User: The target is a DUF982 domain-containing protein from the Brucella/Ochrobactrum group: MEQVHWDDAVIIEIADGITQSVRTVADAENILLSQWNRFELNSLGAAIKACLLCSHDITSTEDARLAFQRAASTSGILV
The starting nanobody, numbered sequentially, is: QVQLVESGGGSVQAGGSLRLSCVASGDTFFIISMGWFRQAPGKEREGVAALLTFFGRTYYADSVKGRFTVSLDNAKNTVYLQMNSLKPEDTALYYCAATTSFRARGIPVSDFAYWGQGTQVTVSA

In silico complex, binder last:
Amino acid sequence: MEQVHWDDAVIIEIADGITQSVRTVADAENILLSQWNRFELNSLGAAIKACLLCSHDITSTEDARLAFQRAASTSGILV
Amino acid sequence: QVQLVESGGGSVQAGGSLRLSCVASGDTFFIISMGWFRQAPGKEREGVAALLTFFGRTYYADSVKGRFTVSLDNAKNTVYLQMNSLKPEDTALYYCAATTSFRARGIPVSDFAYWGQGTQVTVSA
Repeated sequence: MEQVHWDDAVIIEIADGITQSVRTVADAENILLSQWNRFELNSLGAAIKACLLCSHDITSTEDARLAFQRAASTSGILV
Repeated sequence: QVQLVESGGGSVQAGGSLRLSCVASGDTFFIISMGWFRQAPGKEREGVAALLTFFGRTYYADSVKGRFTVSLDNAKNTVYLQMNSLKPEDTALYYCAATTSFRARGIPVSDFAYWGQGTQVTVSA
């Protein structure tokens, strides 16, 4: 159920020259919680809420992907 | 690391009211749910009420619906439990609890990872 892969992965930079492909809402949730200090706080909160709405079957996985992508972009780590 | 400190416990007569408070400190930004649990002597700890901190969904045990209200003051990182129409069977040690789990959907004890020390509520007949 929660292992639905996004068609378009969100690619983030984890170190200089090293990237991570984020392909599921579950992976995004783990990154938001474990790497929270890499995110600007307002966009972090929006992404957490979007993932929560998705995990409660309120919104789509695409909505969660777009929110996570925006958070990565705003925080300067989107590839 | 999340720390939780309860207050507001005490003794009241049946039909009375109490308001419990729980202040969260530490890494509170990613707390997904906060709630209240209780344990009477010789009984298992049970969920009383909880809320999701990022949107307004609340959960209550059937035994307290209509009598207890859980609420959150985000500015103070404080969750409250307003307990009205108290009964002797509400007597218990009340714990504040929190979780970072995105899968938390109610009041199961197993979903909660951070716990306070507890505050005693005693309701006399």

Advisor: All structures and outcomes here are computed predictions, untested by experiment.

User: The nanobody's Asp27 has no steady contact, and Phe55 rests on target Leu52, Leu53 and His56. Would binding suffer with D27Q/F55I?

Advisor: No, it is predicted to improve, making this the current lead. Ile55 keeps target Leu53 and His56, while Gln27 makes no steady contact. The contacts don't explain the gain.

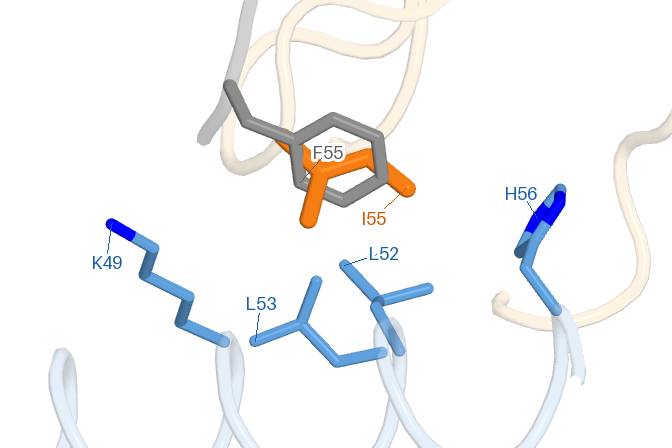
F55I near target Leu52, Leu53 and His56, with the old side chain gray, the new orange and the target blue. Here and below, any dashes link polar atoms that lie close in one sampled model; the discussion ignores those that don't recur across predictions.

User: Phe29 touches target Leu41, Leu44 and Gly45; Phe54 covers target Gly45, Ile48, Lys49 and Leu52. Is F29M/F54L a better binder than the current lead?

Advisor: No, it is predicted to be poorer. Both new residues lose target Gly45, and Leu54 also loses Ile48. Glycine leaves a shallow hollow on a helix, which flat rings may cover better.

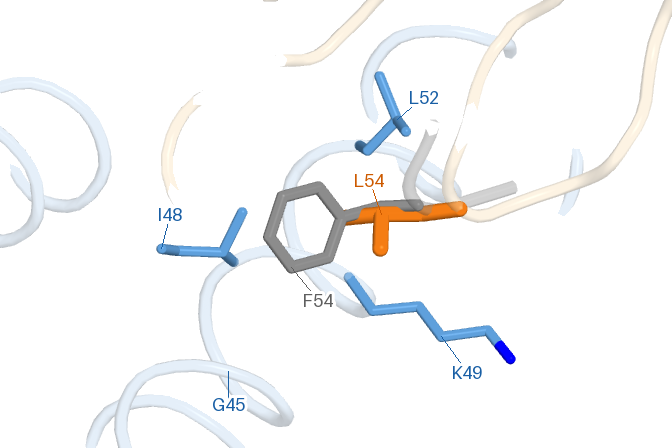
F54L beside target Gly45, Ile48, Lys49 and Leu52.

User: Ile32 touches target Leu52, as does Phe54. Does I32W/F54V do anything to binding?

Advisor: Yes, it greatly weakens predicted binding, leaving no reliable pose. Tryptophan may crowd position 32, while valine probably cannot span the helix as Phe54 does.

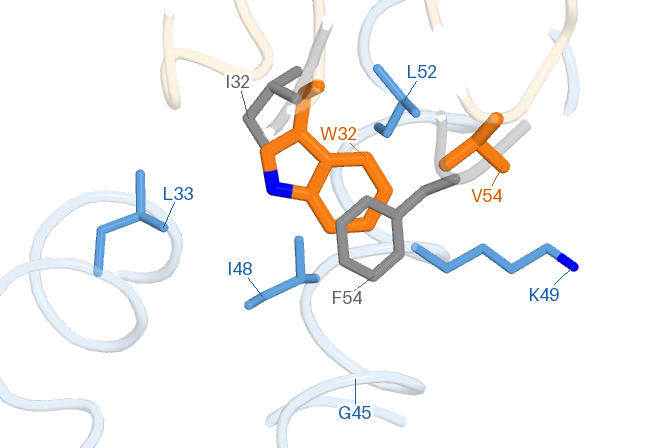
I32W/F54V near target Leu33, Ile48 and Leu52.

User: Phe29 lies by target Leu41, Leu44 and Gly45, and Phe102 against target Glu29, Leu33, Ile48 and Leu52. Verdict on F29L/F102I?

Advisor: Strongly detrimental in the prediction, with no dependable placement. Phe102 bridges two helical stretches of the target, a reach that isoleucine may lack, though F29L could contribute.

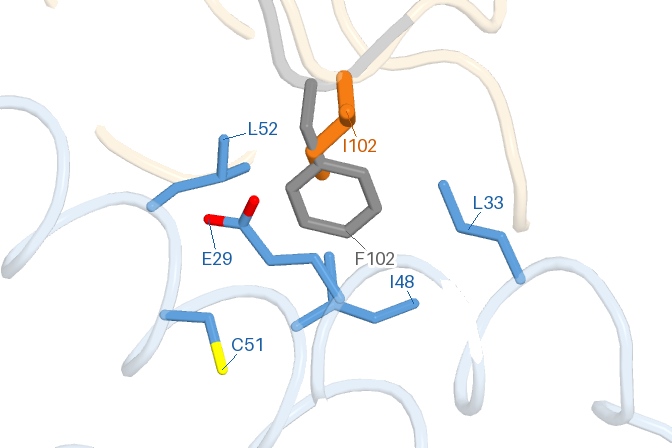
F102I among target Glu29, Leu33, Ile48 and Leu52.

User: Arg105 leans on target His56. Is F102I/R105F, which also replaces the bridging Phe102, likely to be harmful?

Advisor: Yes, likely very harmful, and the docking becomes uncertain. Moving a ring to position 105 apparently cannot make up for removing one at 102.

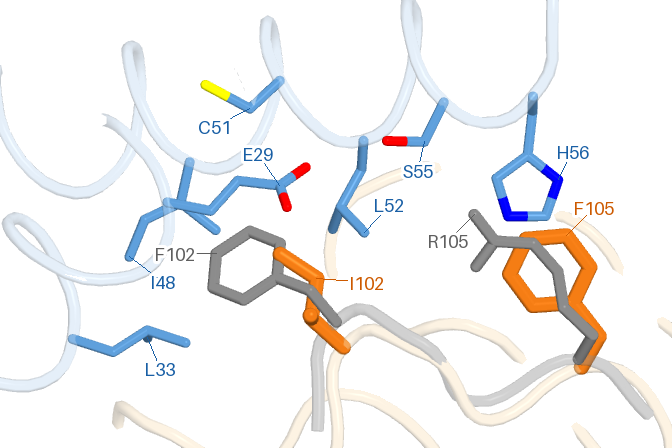
F102I/R105F near target Ile48, Leu52 and His56.

User: What is F102V/R105N likely to do at those same sites, by target Leu52 and His56?

Advisor: Likely diminish binding sharply; no clear pose emerges. Both side chains are shorter than the originals and may fall short of the target.

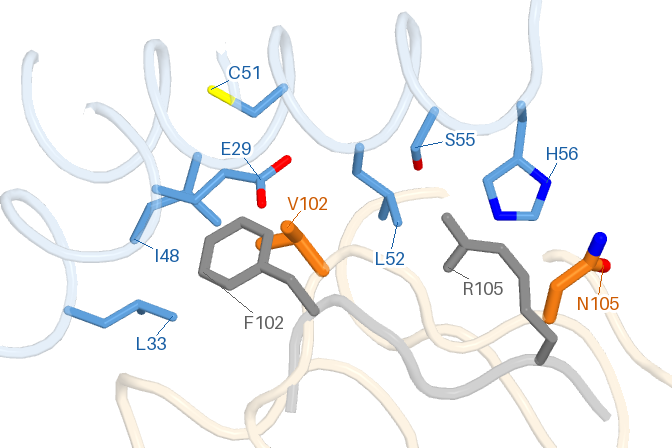
F102V/R105N near target Ile48, Leu52 and His56.

User: Phe30 contacts target Leu33 and Trp36, and Ile55 target Leu53 and His56. Would binding suffer with F30I/I55N?

Advisor: Yes, badly, according to the prediction, which finds no convincing pose. Polar asparagine may suit target Leu53 poorly, but its effect cannot be separated from that of F30I.

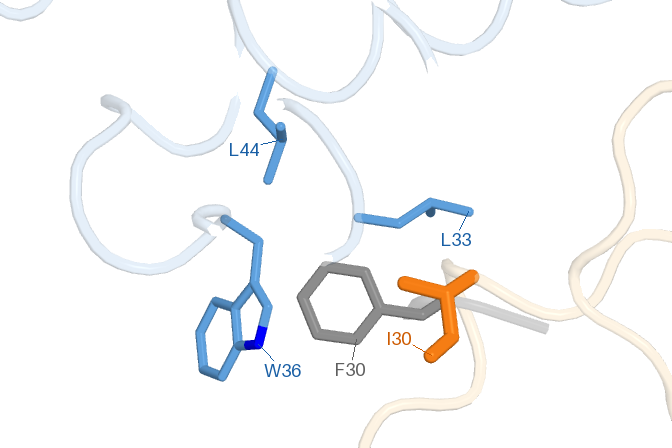
F30I beside target Leu33, Trp36 and Leu44.

User: Phe29 and Phe30 together cover target Leu33, Trp36, Leu41, Leu44 and Gly45. Does F29S/F30R bind better than the current lead?

Advisor: Yes, it is predicted to, and it becomes the current lead. Ser29 only grazes the target. Arg30 keeps target Leu33 and Trp36 and adds a hydrogen bond to the Leu33 backbone. Its long stem may stand in for the ring, and neither phenylalanine appears essential.

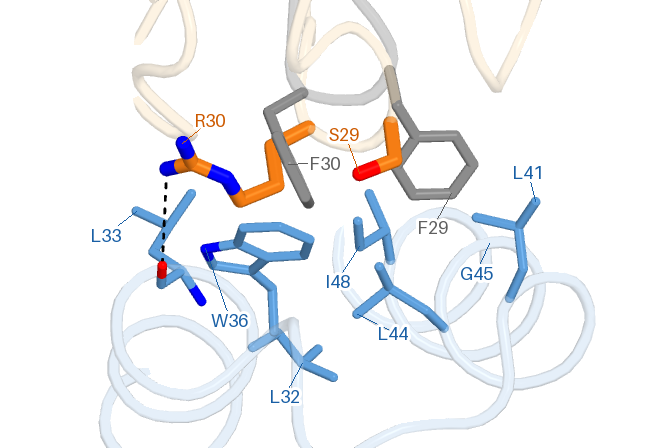
F29S/F30R near target Leu33, Trp36, Leu41 and Leu44.

User: Ile32 meets target Leu52, and Tyr59 brushes target His56. Does I32Y/Y59I affect binding?

Advisor: Yes, predicted binding is much weaker, without a trustworthy pose. As with tryptophan, position 32 may lack room for a ring, although neither was tried alone.

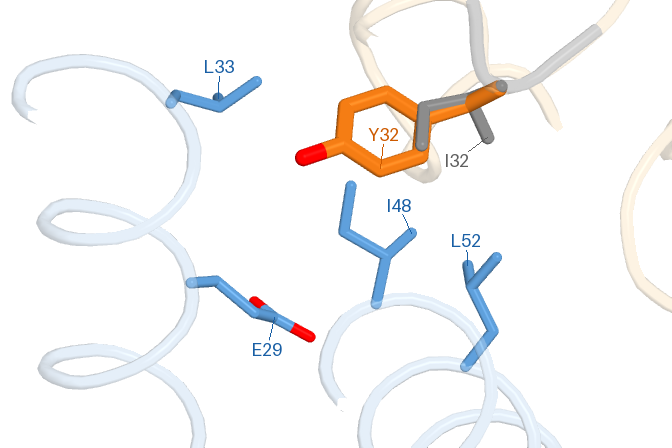
I32Y laid onto the earlier pose, near target Leu33, Ile48 and Leu52.

User: Ser29 skims target Trp36, Leu41, Leu44 and Ile48, while Ile55 rests on target Leu53 and His56. Verdict on S29T/I55V?

Advisor: Predicted to be severely detrimental, with the pose unresolved. Valine may shorten the reach to target Leu53, but the contacts don't explain so large a loss from such small changes.

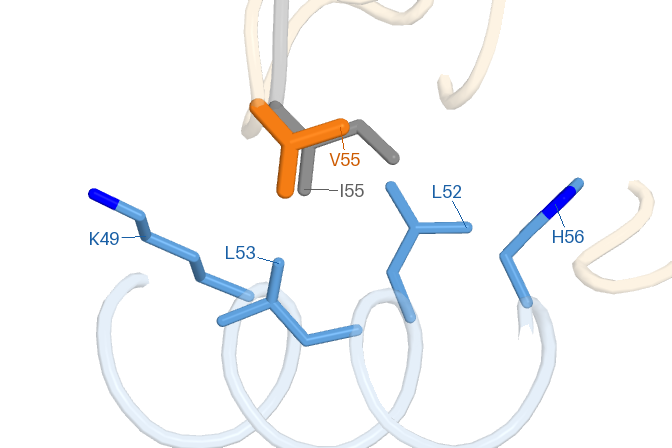
I55V beside target Leu52, Leu53 and His56.

User: Phe102 still bridges the target helices, and Arg105 now hydrogen-bonds to target His56 and the Ser55 backbone. Is F102M/R105Y likely to be harmful?

Advisor: Yes, likely very harmful; the mutant has no settled placement. Methionine is hydrophobic but lacks a rigid, flat face, and tyrosine probably cannot reproduce arginine's hydrogen bonds.

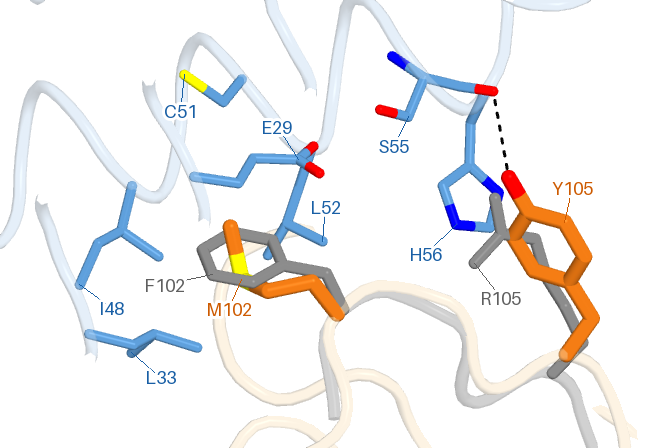
F102M/R105Y near target Ile48, Leu52, Ser55 and His56.

User: Tyr59 and Thr100 lightly touch target His56 and Leu33, respectively. What is Y59I/T100A likely to do?

Advisor: Likely diminish binding greatly, with no reliable docking. Such faint contacts don't explain that. These residues may support the binding loops, and Y59I also appeared in an earlier poorly scoring pair.

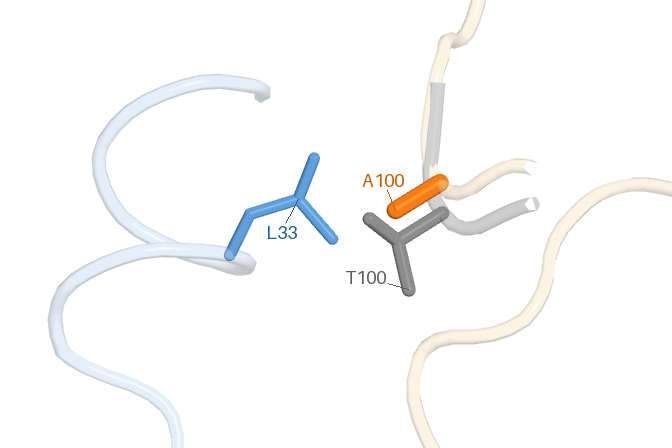
T100A beside target Leu33.

User: Would binding suffer with Y59F/F102T, given Tyr59's light touch on target His56 and Phe102's contacts with target Leu33, Ile48 and Leu52?

Advisor: Yes, a steep drop is predicted, and the pose is uncertain. Y59F removes only a hydroxyl, so small, polar threonine in the hydrophobic site seems the likelier cause.

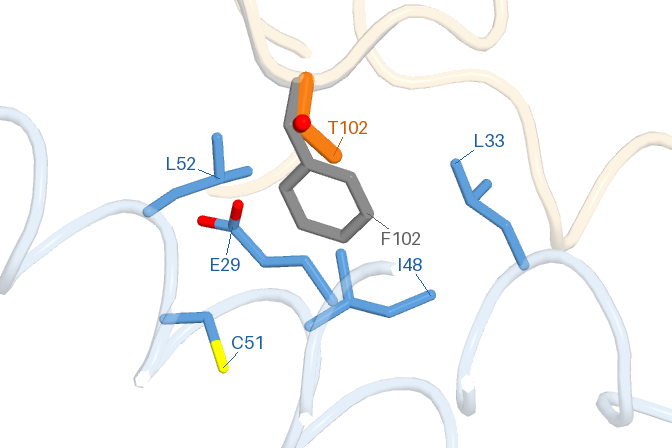
F102T laid onto the earlier pose, near target Leu33, Ile48 and Leu52.

User: Ser29 hardly reaches target Leu41 and Leu44, while Phe102 sits between target Glu29 and Leu52. Is S29M/F102Y a better binder than the current lead?

Advisor: No, it is predicted to be far poorer, lacking a credible pose. Tyrosine keeps the ring, but its hydroxyl may not fit the site. S29M could also be responsible.

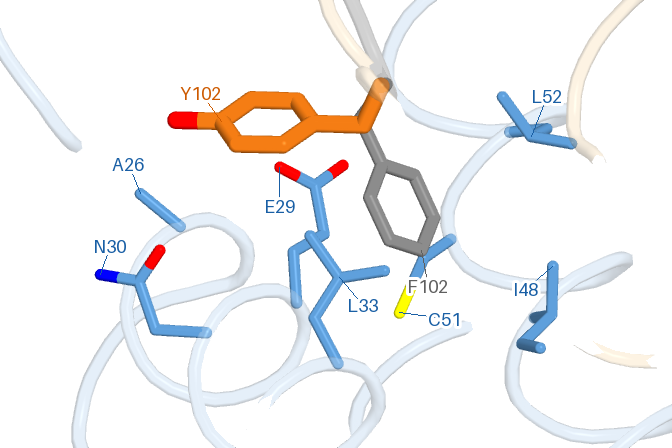
F102Y laid onto the earlier pose, near target Glu29, Leu33, Ile48 and Leu52.

User: Arg30 lies on target Leu33 and Trp36, hydrogen-bonding to the Leu33 backbone, and Arg57 hydrogen-bonds to target His56. Does R30V/R57T change binding?

Advisor: Yes, it strengthens predicted binding, and this mutant becomes the current lead. Val30 keeps target Leu33 and Trp36, while Thr57 has no steady contact. Both hydrogen bonds seem dispensable. Compact valine may cover that patch with less loss of flexibility, but either mutation could supply the gain.

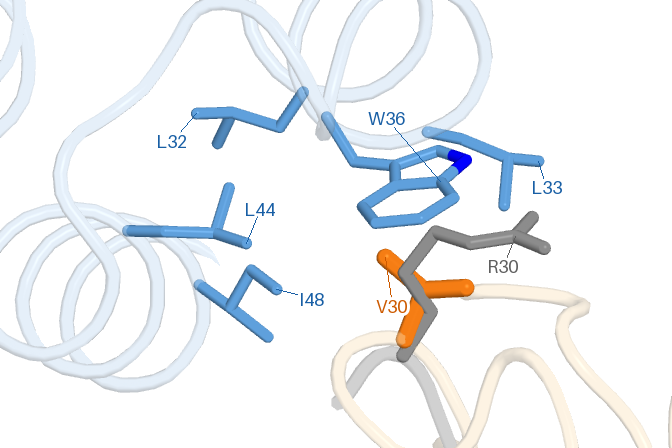
R30V beside target Leu33, Trp36 and Ile48.

User: Ser29 grazes target Trp36 and its neighbors; Phe54 spans target Gly45, Ile48, Lys49 and Leu52. Verdict on S29P/F54W?

Advisor: Detrimental, as modelled. Pro29 meets target Trp36, but Trp54 keeps only target Gly45 and Ile48. Elsewhere, Val30 gains target Ile48, Arg103 hydrogen-bonds to target Ser55, and the Ala104 backbone to target His56. Gln27 loses a contact with target Trp36, and Ile55 loses target His56. The nanobody seems to shift, with the new contacts failing to repay the losses.

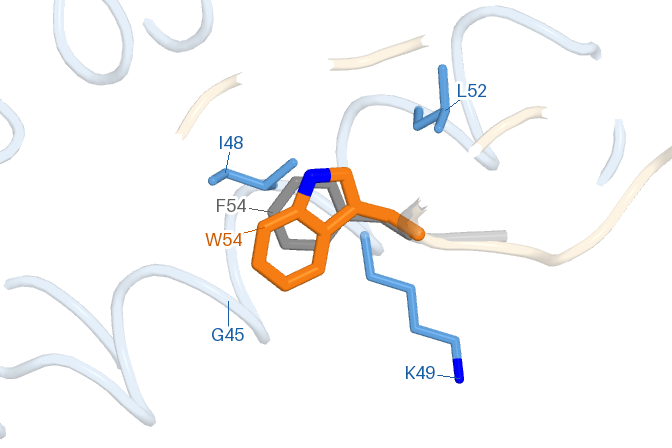
F54W beside target Gly45, Ile48, Lys49 and Leu52.

User: The nanobody's own Leu52 touches target His56, and Phe54 covers the target helix from Gly45 to Leu52. Is L52F/F54L likely to be harmful?

Advisor: Yes, likely very harmful. Phe52 keeps target His56 and adds target Leu52, but Leu54 holds only target Ile48 and Lys49. Both F54L mutants lose target Gly45, suggesting that leucine covers too little of this helix.

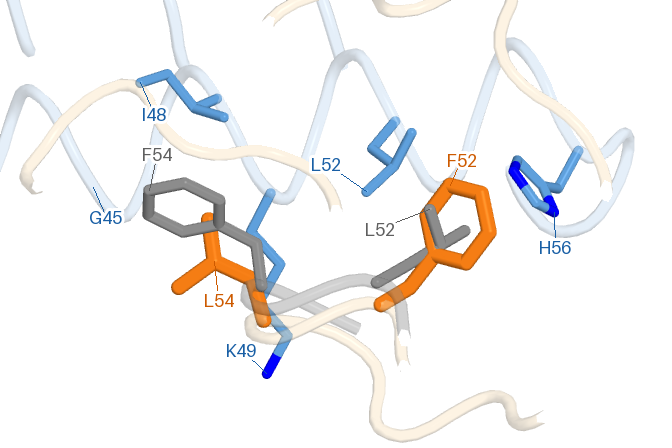
L52F/F54L near target Ile48, Lys49, Leu52 and His56.

User: Val30 contacts target Leu33 and Trp36, and Phe54 lies across target Ile48 and Lys49. What is V30Y/F54E likely to do?

Advisor: Likely diminish binding severely, leaving no clear placement. Glutamate could in principle pair with target Lys49, but it probably puts a charge against mostly hydrophobic surface. The share due to V30Y is unknown.

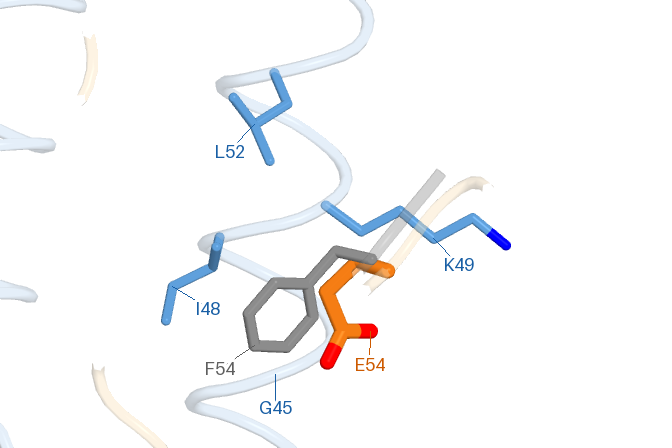
F54E laid onto the earlier pose, near target Ile48, Lys49 and Leu52.

User: Ile55 now touches target Leu52, Leu53 and His56, and Arg103 forms a salt bridge with target Glu29. Would binding suffer with I55F/R103P?

Advisor: Yes, heavily, in a prediction with no dependable pose. The starting design docks with Phe55, so suspicion falls on proline, which removes the charge pairing and may distort CDR3.

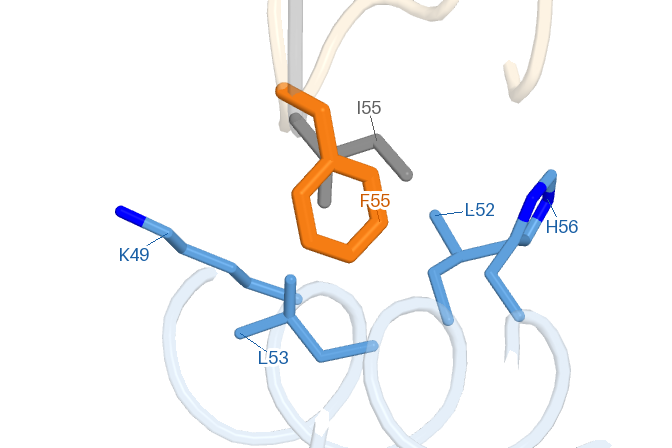
I55F laid onto the earlier pose, near target Leu52, Leu53 and His56.

User: Which design is best overall?

Advisor: The current lead, carrying D27Q/F29S/F30V/F55I/R57T, is predicted to bind far better than the start, with moderate confidence in its interface. Its sequence is: QVQLVESGGGSVQAGGSLRLSCVASGQTSVIISMGWFRQAPGKEREGVAALLTFIGTTYYADSVKGRFTVSLDNAKNTVYLQMNSLKPEDTALYYCAATTSFRARGIPVSDFAYWGQGTQVTVSA

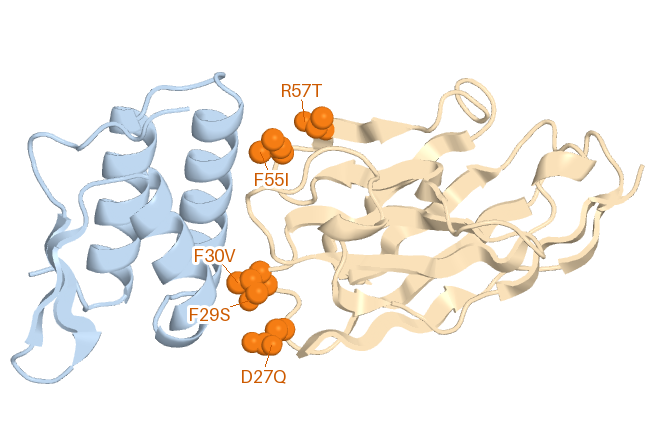
The final complex, with the target pale blue, the nanobody pale orange and the side chains that differ from the start as orange spheres.

User: What does this target want from a binder?

Advisor: The predictions favor hydrophobic cover of its helices, anchored by two phenylalanines: Phe54 in CDR2 across target Gly45, Ile48, Lys49 and Leu52, and Phe102 in CDR3 against target Glu29, Ile48 and Leu52. Every mutant replacing either fares worse, even with another aromatic.

Around them, the favored side chains are aliphatic: Val30 on target Leu33 and Trp36, Ile32 on target Leu52, the nanobody's Leu52 on target His56, and Ile55 on target Leu52, Leu53 and His56. Gln27 and Thr100 add contacts with target Trp36 and Leu33, respectively. Arg103 pairs with target Glu29 and Arg105 hydrogen-bonds to target His56, whereas positions 29 and 57 manage with small polar residues.

The predictions argue against replacing either anchor, putting rings at 32, shortening Ile55, or disturbing Tyr59 and the CDR3 arginines. Because every mutant changes two residues, each single-position preference remains an inference.